# Substitutions in a nanobody directed at a blue copper domain protein

The target is a blue (type 1) copper domain-containing protein from Hyphomicrobiales.

Target sequence: MRFTRNKLAVLTFICLTSPAFAGTTVKVVESGEAGGSMTLTLDQSTIKAGETTFMVHNDAMTEEHEMVLIKLKSADQKIDVVAAKHRVNEKQLKSLGEVSDLKPGADGQMKAKLTPGSYVLLCNIKGHFEAGMHTMLTVTK

Starting nanobody, numbered sequentially along the chain: QLQLVESGGGLVQAGGSMRLSCAASRNIEWYLTGWHRQAPGKQRELVAKITGTKITYADSVKGRFTISRDNTKNTVYLQMNSLKVEDTAVYYCAARGIGESLVYWGQGTQVTVSS

Structure prediction before any mutation:
Amino acid sequence: MRFTRNKLAVLTFICLTSPAFAGTTVKVVESGEAGGSMTLTLDQSTIKAGETTFMVHNDAMTEEHEMVLIKLKSADQKIDVVAAKHRVNEKQLKSLGEVSDLKPGADGQMKAKLTPGSYVLLCNIKGHFEAGMHTMLTVTK
Amino acid sequence: QLQLVESGGGLVQAGGSMRLSCAASRNIEWYLTGWHRQAPGKQRELVAKITGTKITYADSVKGRFTISRDNTKNTVYLQMNSLKVEDTAVYYCAARGIGESLVYWGQGTQVTVSS
Repeated sequence: MRFTRNKLAVLTFICLTSPAFAGTTVKVVESGEAGGSMTLTLDQSTIKAGETTFMVHNDAMTEEHEMVLIKLKSADQKIDVVAAKHRVNEKQLKSLGEVSDLKPGADGQMKAKLTPGSYVLLCNIKGHFEAGMHTMLTVTK
Repeated sequence: QLQLVESGGGLVQAGGSMRLSCAASRNIEWYLTGWHRQAPGKQRELVAKITGTKITYADSVKGRFTISRDNTKNTVYLQMNSLKVEDTAVYYCAARGIGESLVYWGQGTQVTVSS
């Protein structure tokens, strides 16, 4: 008198694959005309560190714009305008590149590898920073 | 994939009005969007577009047509007033992402203006 059934346990291996990290795309719109306020807006103001593509559209009807990418030393670093020139002194800042000479309605792009920290995007055409053509970007781990 | 669906077309008498809608499958605030049309035997032509805050109209529709965008509904509109027989065409919604070359097209909606 004995009946023992061995139950064969099938161990299903669940293979967890991490998605490959793709680069980040940030869309940038610059707006504003001479004599008025100007804006630089992002579709994302906080992104993860890594390869980043900035796709920039100049939405102005008459004004040329640019985008300069600056890494700040700290989140509260002030960007000083050289009063006589109405321009930021880029040589005293850590510039990572720029998109230059965007005619009204034009698109441009740049790529950069971003490390964690605080960044500012700005236009350094005479008077444009003072008119408001700048914004912060936060990069996290 | 961005999907665009036009609606609001149909038959209208000359001098009448019609409003076309283009519903997008996602937020299109960060797209450049507009309307094109193709009349029988003609090339597709731009009617109106929104590029950020910049609006452009074809000369043949200026003062009669108005383009607008409602970002909360992911929808672009074309208000067409004082319609003429020559406005008869298939109207297409189009969108392009900032910095991208690929244009997404809707299937089109027929507008027929009768005298």

All structures and binding outcomes described here come from computation, and none has been measured.

## Round 1: W30L

The first substitution puts leucine in place of W30, a tryptophan in the binder's CDR1 that lies against target K27, V29, T41, L42 and D43. The variant's affinity is estimated to be far lower than that of the starting sequence, which remains the working design. The variant cannot be placed on the target with confidence. Leucine is hydrophobic, but probably too small to cover the surface spanned by the indole ring.

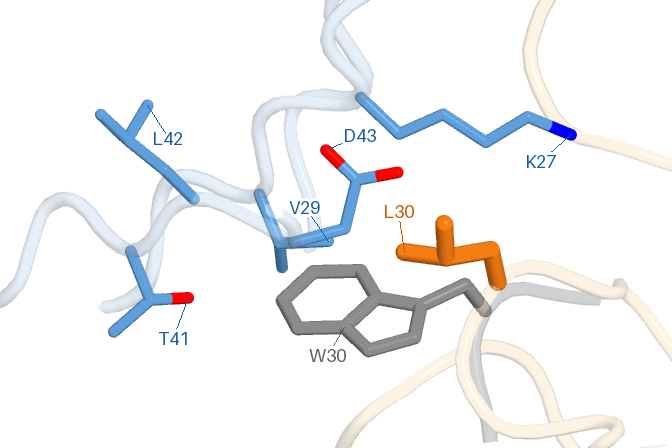
W30L laid onto the earlier pose, with the old side chain gray, the new one orange and target K27, V29, T41, L42 and D43 blue. The close-ups each come from a single predicted structure, whose polar contacts are dashed; some don't hold up in repeat predictions, and the text doesn't count them.

## Round 2: G97E

In CDR3, G97E adds an acidic side chain where glycine only grazes target K27. The predicted outcome for binding is a gain, and G97E enters the working design. E97 forms a salt bridge with K27, while binder K54 settles against target S31. Pairing opposite charges plausibly accounts for the improvement.

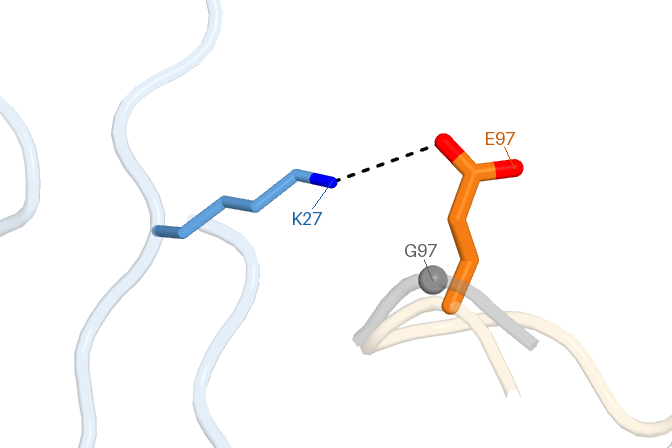
G97E beside target K27.

## Round 3: T53D

T53D introduces aspartate at a CDR2 threonine that has no consistent target contact in the working design. Modelled binding holds steady, and the substitution is not retained. D53 only brushes target T41, so its charge seems to have little to act on.

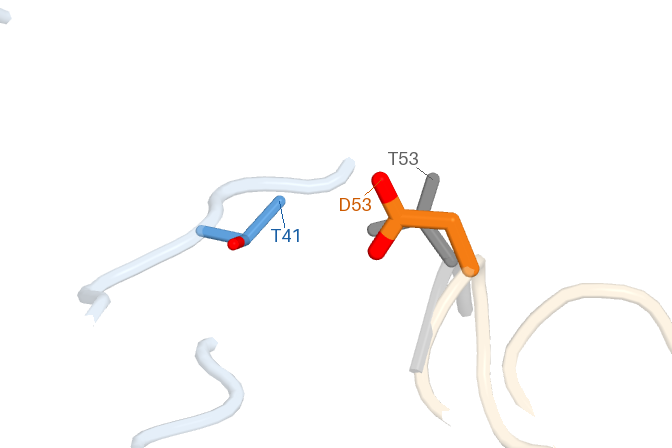
T53D beside target T41.

## Round 4: K54A and G99D

K54A shortens the CDR2 lysine resting on target S31, and G99D replaces a CDR3 glycine whose backbone hydrogen-bonds to target D107. On this prediction, the pair would make binding stronger, and both are carried forward.

A54 makes only glancing contact with target V29, S31 and D59. D99 keeps the backbone bond and adds a hydrogen bond to target Q109, despite approaching the like charge of D107. Elsewhere, binder W30 gains packing against target K27, framework L46 meets target M61, and binder K49 bonds to the backbone of target D59, while the E97 salt bridge is lost. The binder may be seating itself more favorably, but neither substitution can be credited alone.

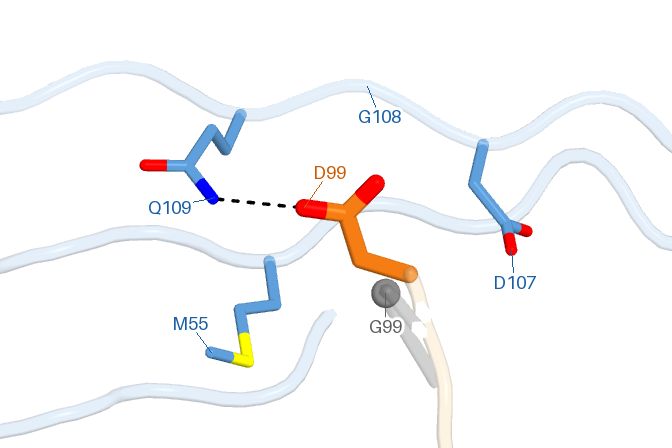
G99D with target M55, D107, G108 and Q109.

## Round 5: L32H

L32H alters the CDR1 leucine that leans on target H57. With this substitution, the binder is expected to bind much less strongly, so L32 stays. No reliable pose emerges for the variant, perhaps because a flat, polar imidazole cannot reproduce leucine's nonpolar fit.

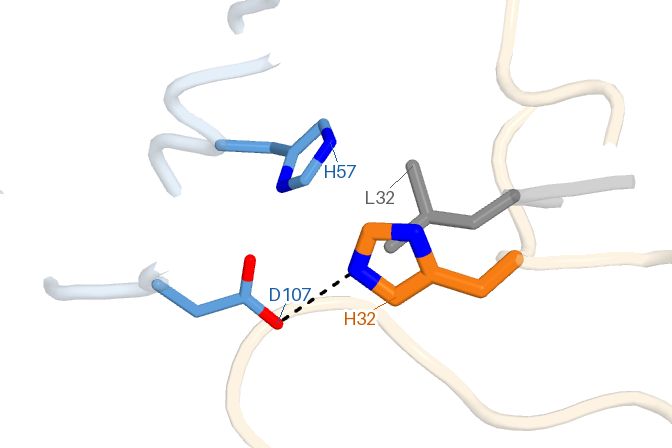
L32H with target H57 and D107.

## Round 6: W30G

W30G removes the CDR1 side chain covering target K27, V29, T41, L42 and D43. It yields a binder predicted to grip far less firmly than the working design, and is set aside. As with leucine, the bound arrangement is uncertain, which suggests that the indole helps anchor the complex.

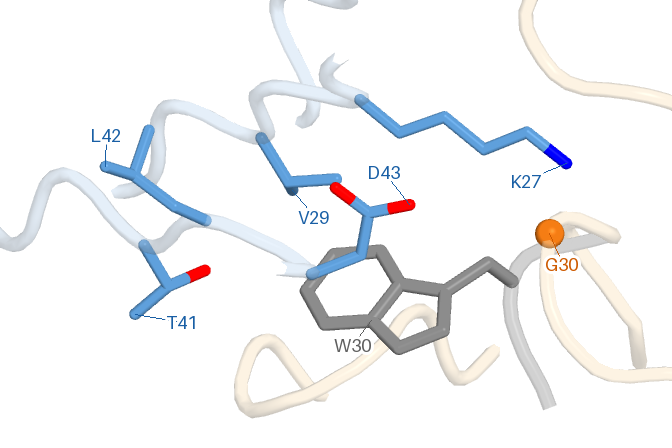
W30G laid onto the earlier pose, with target K27, V29, T41, L42 and D43.

## Round 7: W30Y

W30Y exchanges the same tryptophan, on the same target patch, for another aromatic residue. The estimated affinity is far below that of the working design, which keeps W30.

Y30 still meets target K27, V29, L42 and D43 and hydrogen-bonds to the L42 backbone, but misses T41. Binder A54 and D99 gain packing against target D59 and D107, respectively, and the E97 salt bridge returns. However, binder L46 leaves target M61, and binder K49 loses its packing and backbone bond at D59. The indole's particular size and shape appear to matter beyond aromaticity alone.

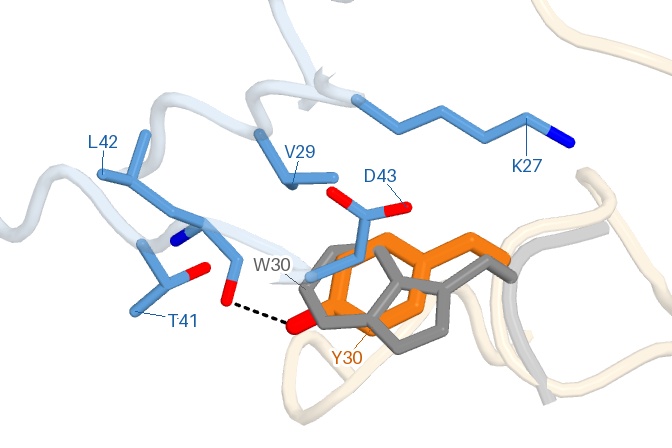
W30Y with target K27, V29, T41, L42 and D43.

## Round 8: I98F

I98F places phenylalanine in CDR3, where isoleucine contacts target K27, M55, V56 and H57. Relative to the working design, the computed outcome is a large gain in binding, and F98 is adopted.

The ring keeps K27, M55 and H57 and reaches target V29 in place of V56. Binder A54 also closes onto V29, as W30 gives up that contact. A broad, nonpolar ring probably covers these neighboring strands more completely than isoleucine does.

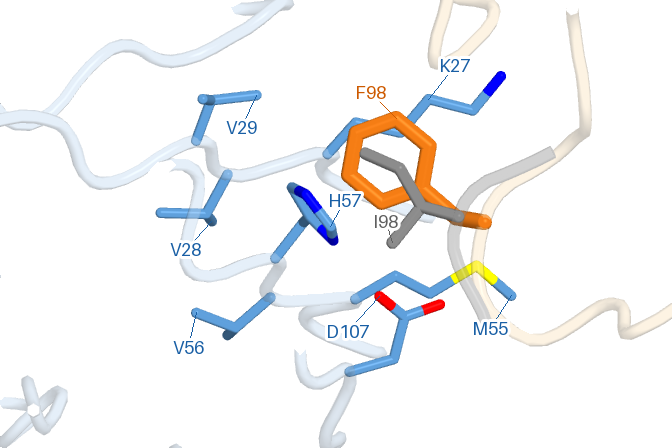
I98F with target K27, V29, M55, V56 and H57.

## Round 9: A54H

A54H enlarges the CDR2 alanine now lying against target V29. Predicted binding deteriorates sharply, and alanine is kept. H54 still contacts V29, while binder W30 loses target T41. Crowding is possible, but these modest contact changes do not explain so large a loss.

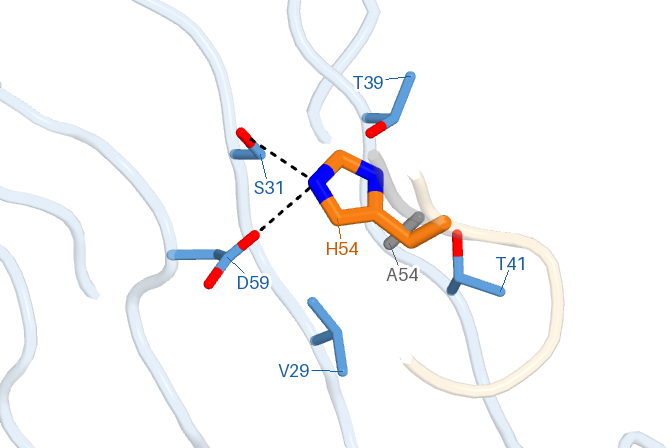
A54H with target V29, S31, T39, T41 and D59.

## Round 10: Y57N

Y57N replaces a CDR2 tyrosine that only skims target M61. By this prediction, binding would be essentially no different, and the working design is unchanged. N57 finds no lasting partner on the target, suggesting that the position is peripheral.

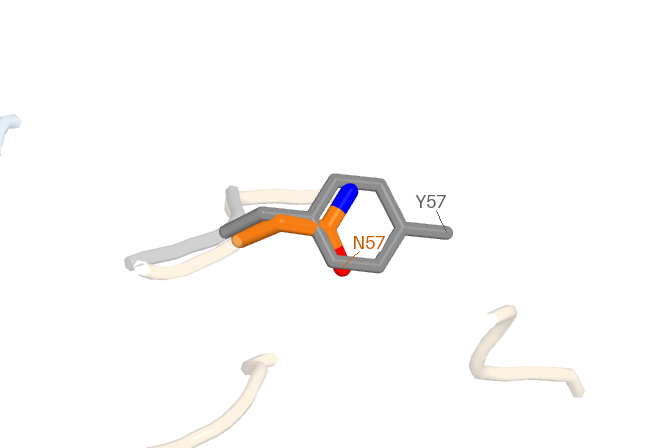
Close-up of Y57N in the binder.

## Round 11: D99T

D99T removes a CDR3 charge near target D107, at a residue that bonds to D107 through its backbone and also to target Q109. So substituted, the binder is expected to bind about as strongly, and D99 stays. T99 preserves the backbone bond and touches target M55, but lacks the Q109 bond. Relief of charge repulsion may offset that loss.

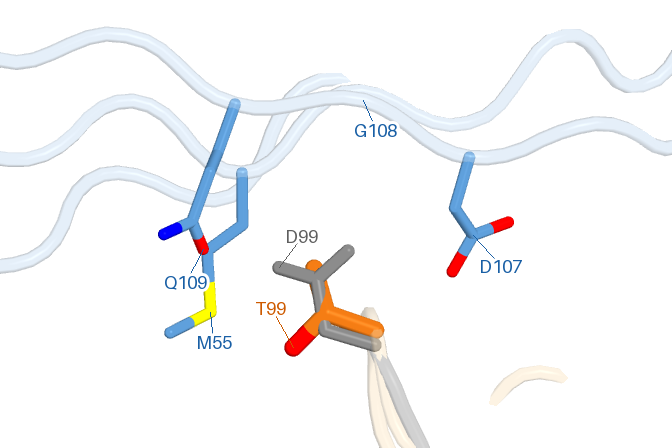
D99T with target M55, D107, G108 and Q109.

## Round 12: D99S

D99S puts serine in place of the same aspartate, with its bonds to target D107 and Q109. The resulting binder is modelled to grip about as firmly as the working design and is not adopted. S99 makes only the backbone bond to D107. Since aspartate, threonine and serine all fare alike, neither the Q109 bond nor the M55 contact seems essential.

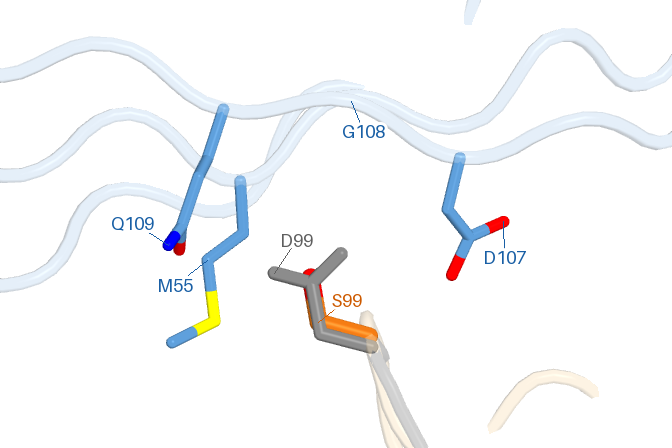
D99S with target M55, D107, G108 and Q109.

## Round 13: F98Y

F98Y adds a hydroxyl to the CDR3 ring seated among target K27, V29, M55 and H57. Affinity is estimated to be far lower than that of the working design, so F98 is retained. The pose shifts, Y98 holds no stable contact, and binder W30 loses target T41. The site probably lacks either room or a hydrogen-bond partner for the hydroxyl.

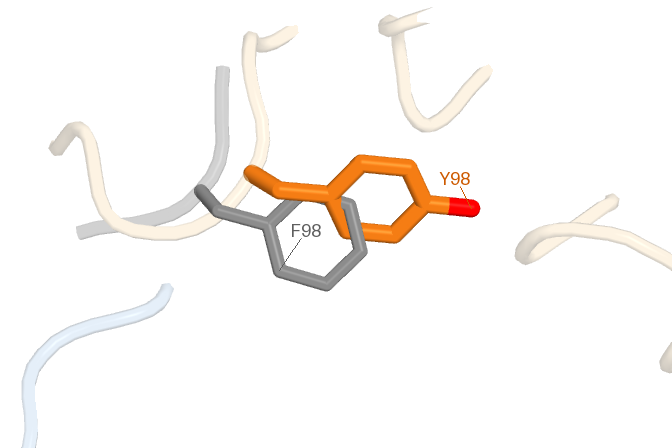
F98Y, with the earlier binder laid onto the variant's pose.

## Round 14: F98G

F98G removes that ring from its place against target K27, V29, M55 and H57. The predicted outcome is a large loss of binding, and the working design stands. The variant has no dependable pose. Glycine presumably leaves the patch uncovered and may also loosen CDR3.

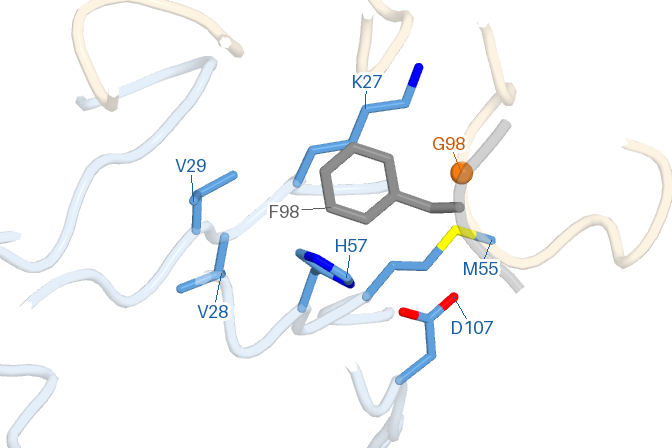
F98G laid onto the earlier pose, with target K27, V29, M55 and H57.

## Round 15: K49Y

K49Y replaces the CDR2 lysine that engages target loop residue D59 through packing, a salt bridge and a hydrogen bond to its backbone. Computed binding deteriorates greatly, so K49 remains. The complex can no longer be modelled confidently. Tyrosine cannot supply the complementary charge, and its rigid ring may fit poorly where lysine bends.

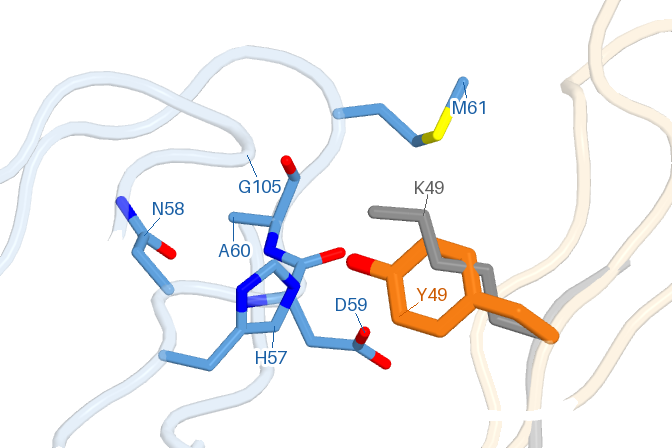
K49Y laid onto the earlier pose, with target H57, N58, D59 and M61.

## Round 16: T53Q

T53Q lengthens a CDR2 side chain that now lightly touches target T41. On this prediction, binding would be much the same, and T53 is kept. Q53 likewise only grazes T41, which, together with T53D, suggests a tolerant position at the rim.

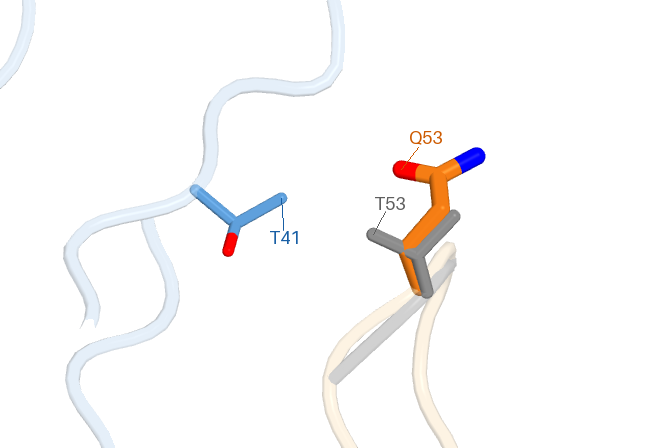
T53Q beside target T41.

## The final design and what the predictions favor

The best design carries K54A, G97E, I98F and G99D. It is predicted to bind far better than the starting nanobody, with a confidently modelled interface.

Final sequence: QLQLVESGGGLVQAGGSMRLSCAASRNIEWYLTGWHRQAPGKQRELVAKITGTAITYADSVKGRFTISRDNTKNTVYLQMNSLKVEDTAVYYCAAREFDESLVYWGQGTQVTVSS

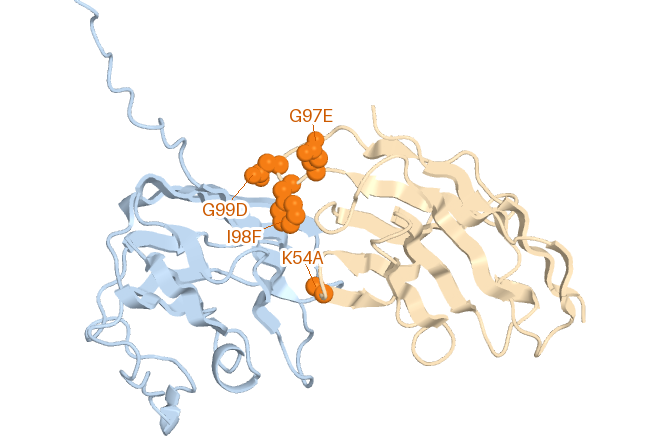
The final complex, with the target pale blue, the binder pale orange and the substituted side chains as orange spheres.

The predictions favor two aromatic anchors on the binder: tryptophan at position 30, against target K27, T41, L42 and D43, and phenylalanine at 98, against target K27, V29, M55 and H57. Around them, they favor nonpolar L32 on target H57, small A54 beside target V29, and positively charged K49 at target D59. Binder R96 pairs with target D107, and binder L46, T51 and T56 add contacts, although none of these positions is varied here.

Glutamate is favored over glycine at binder position 97 when introduced, though its salt bridge does not persist. Position 99 accepts aspartate, threonine or serine, each keeping the backbone bond to target D107, and positions 53 and 57 tolerate the polar replacements tried. The predictions argue against shrinking either anchor, adding a hydroxyl to F98, placing histidine at 32 or 54, or trading the charge of K49 for an aromatic ring.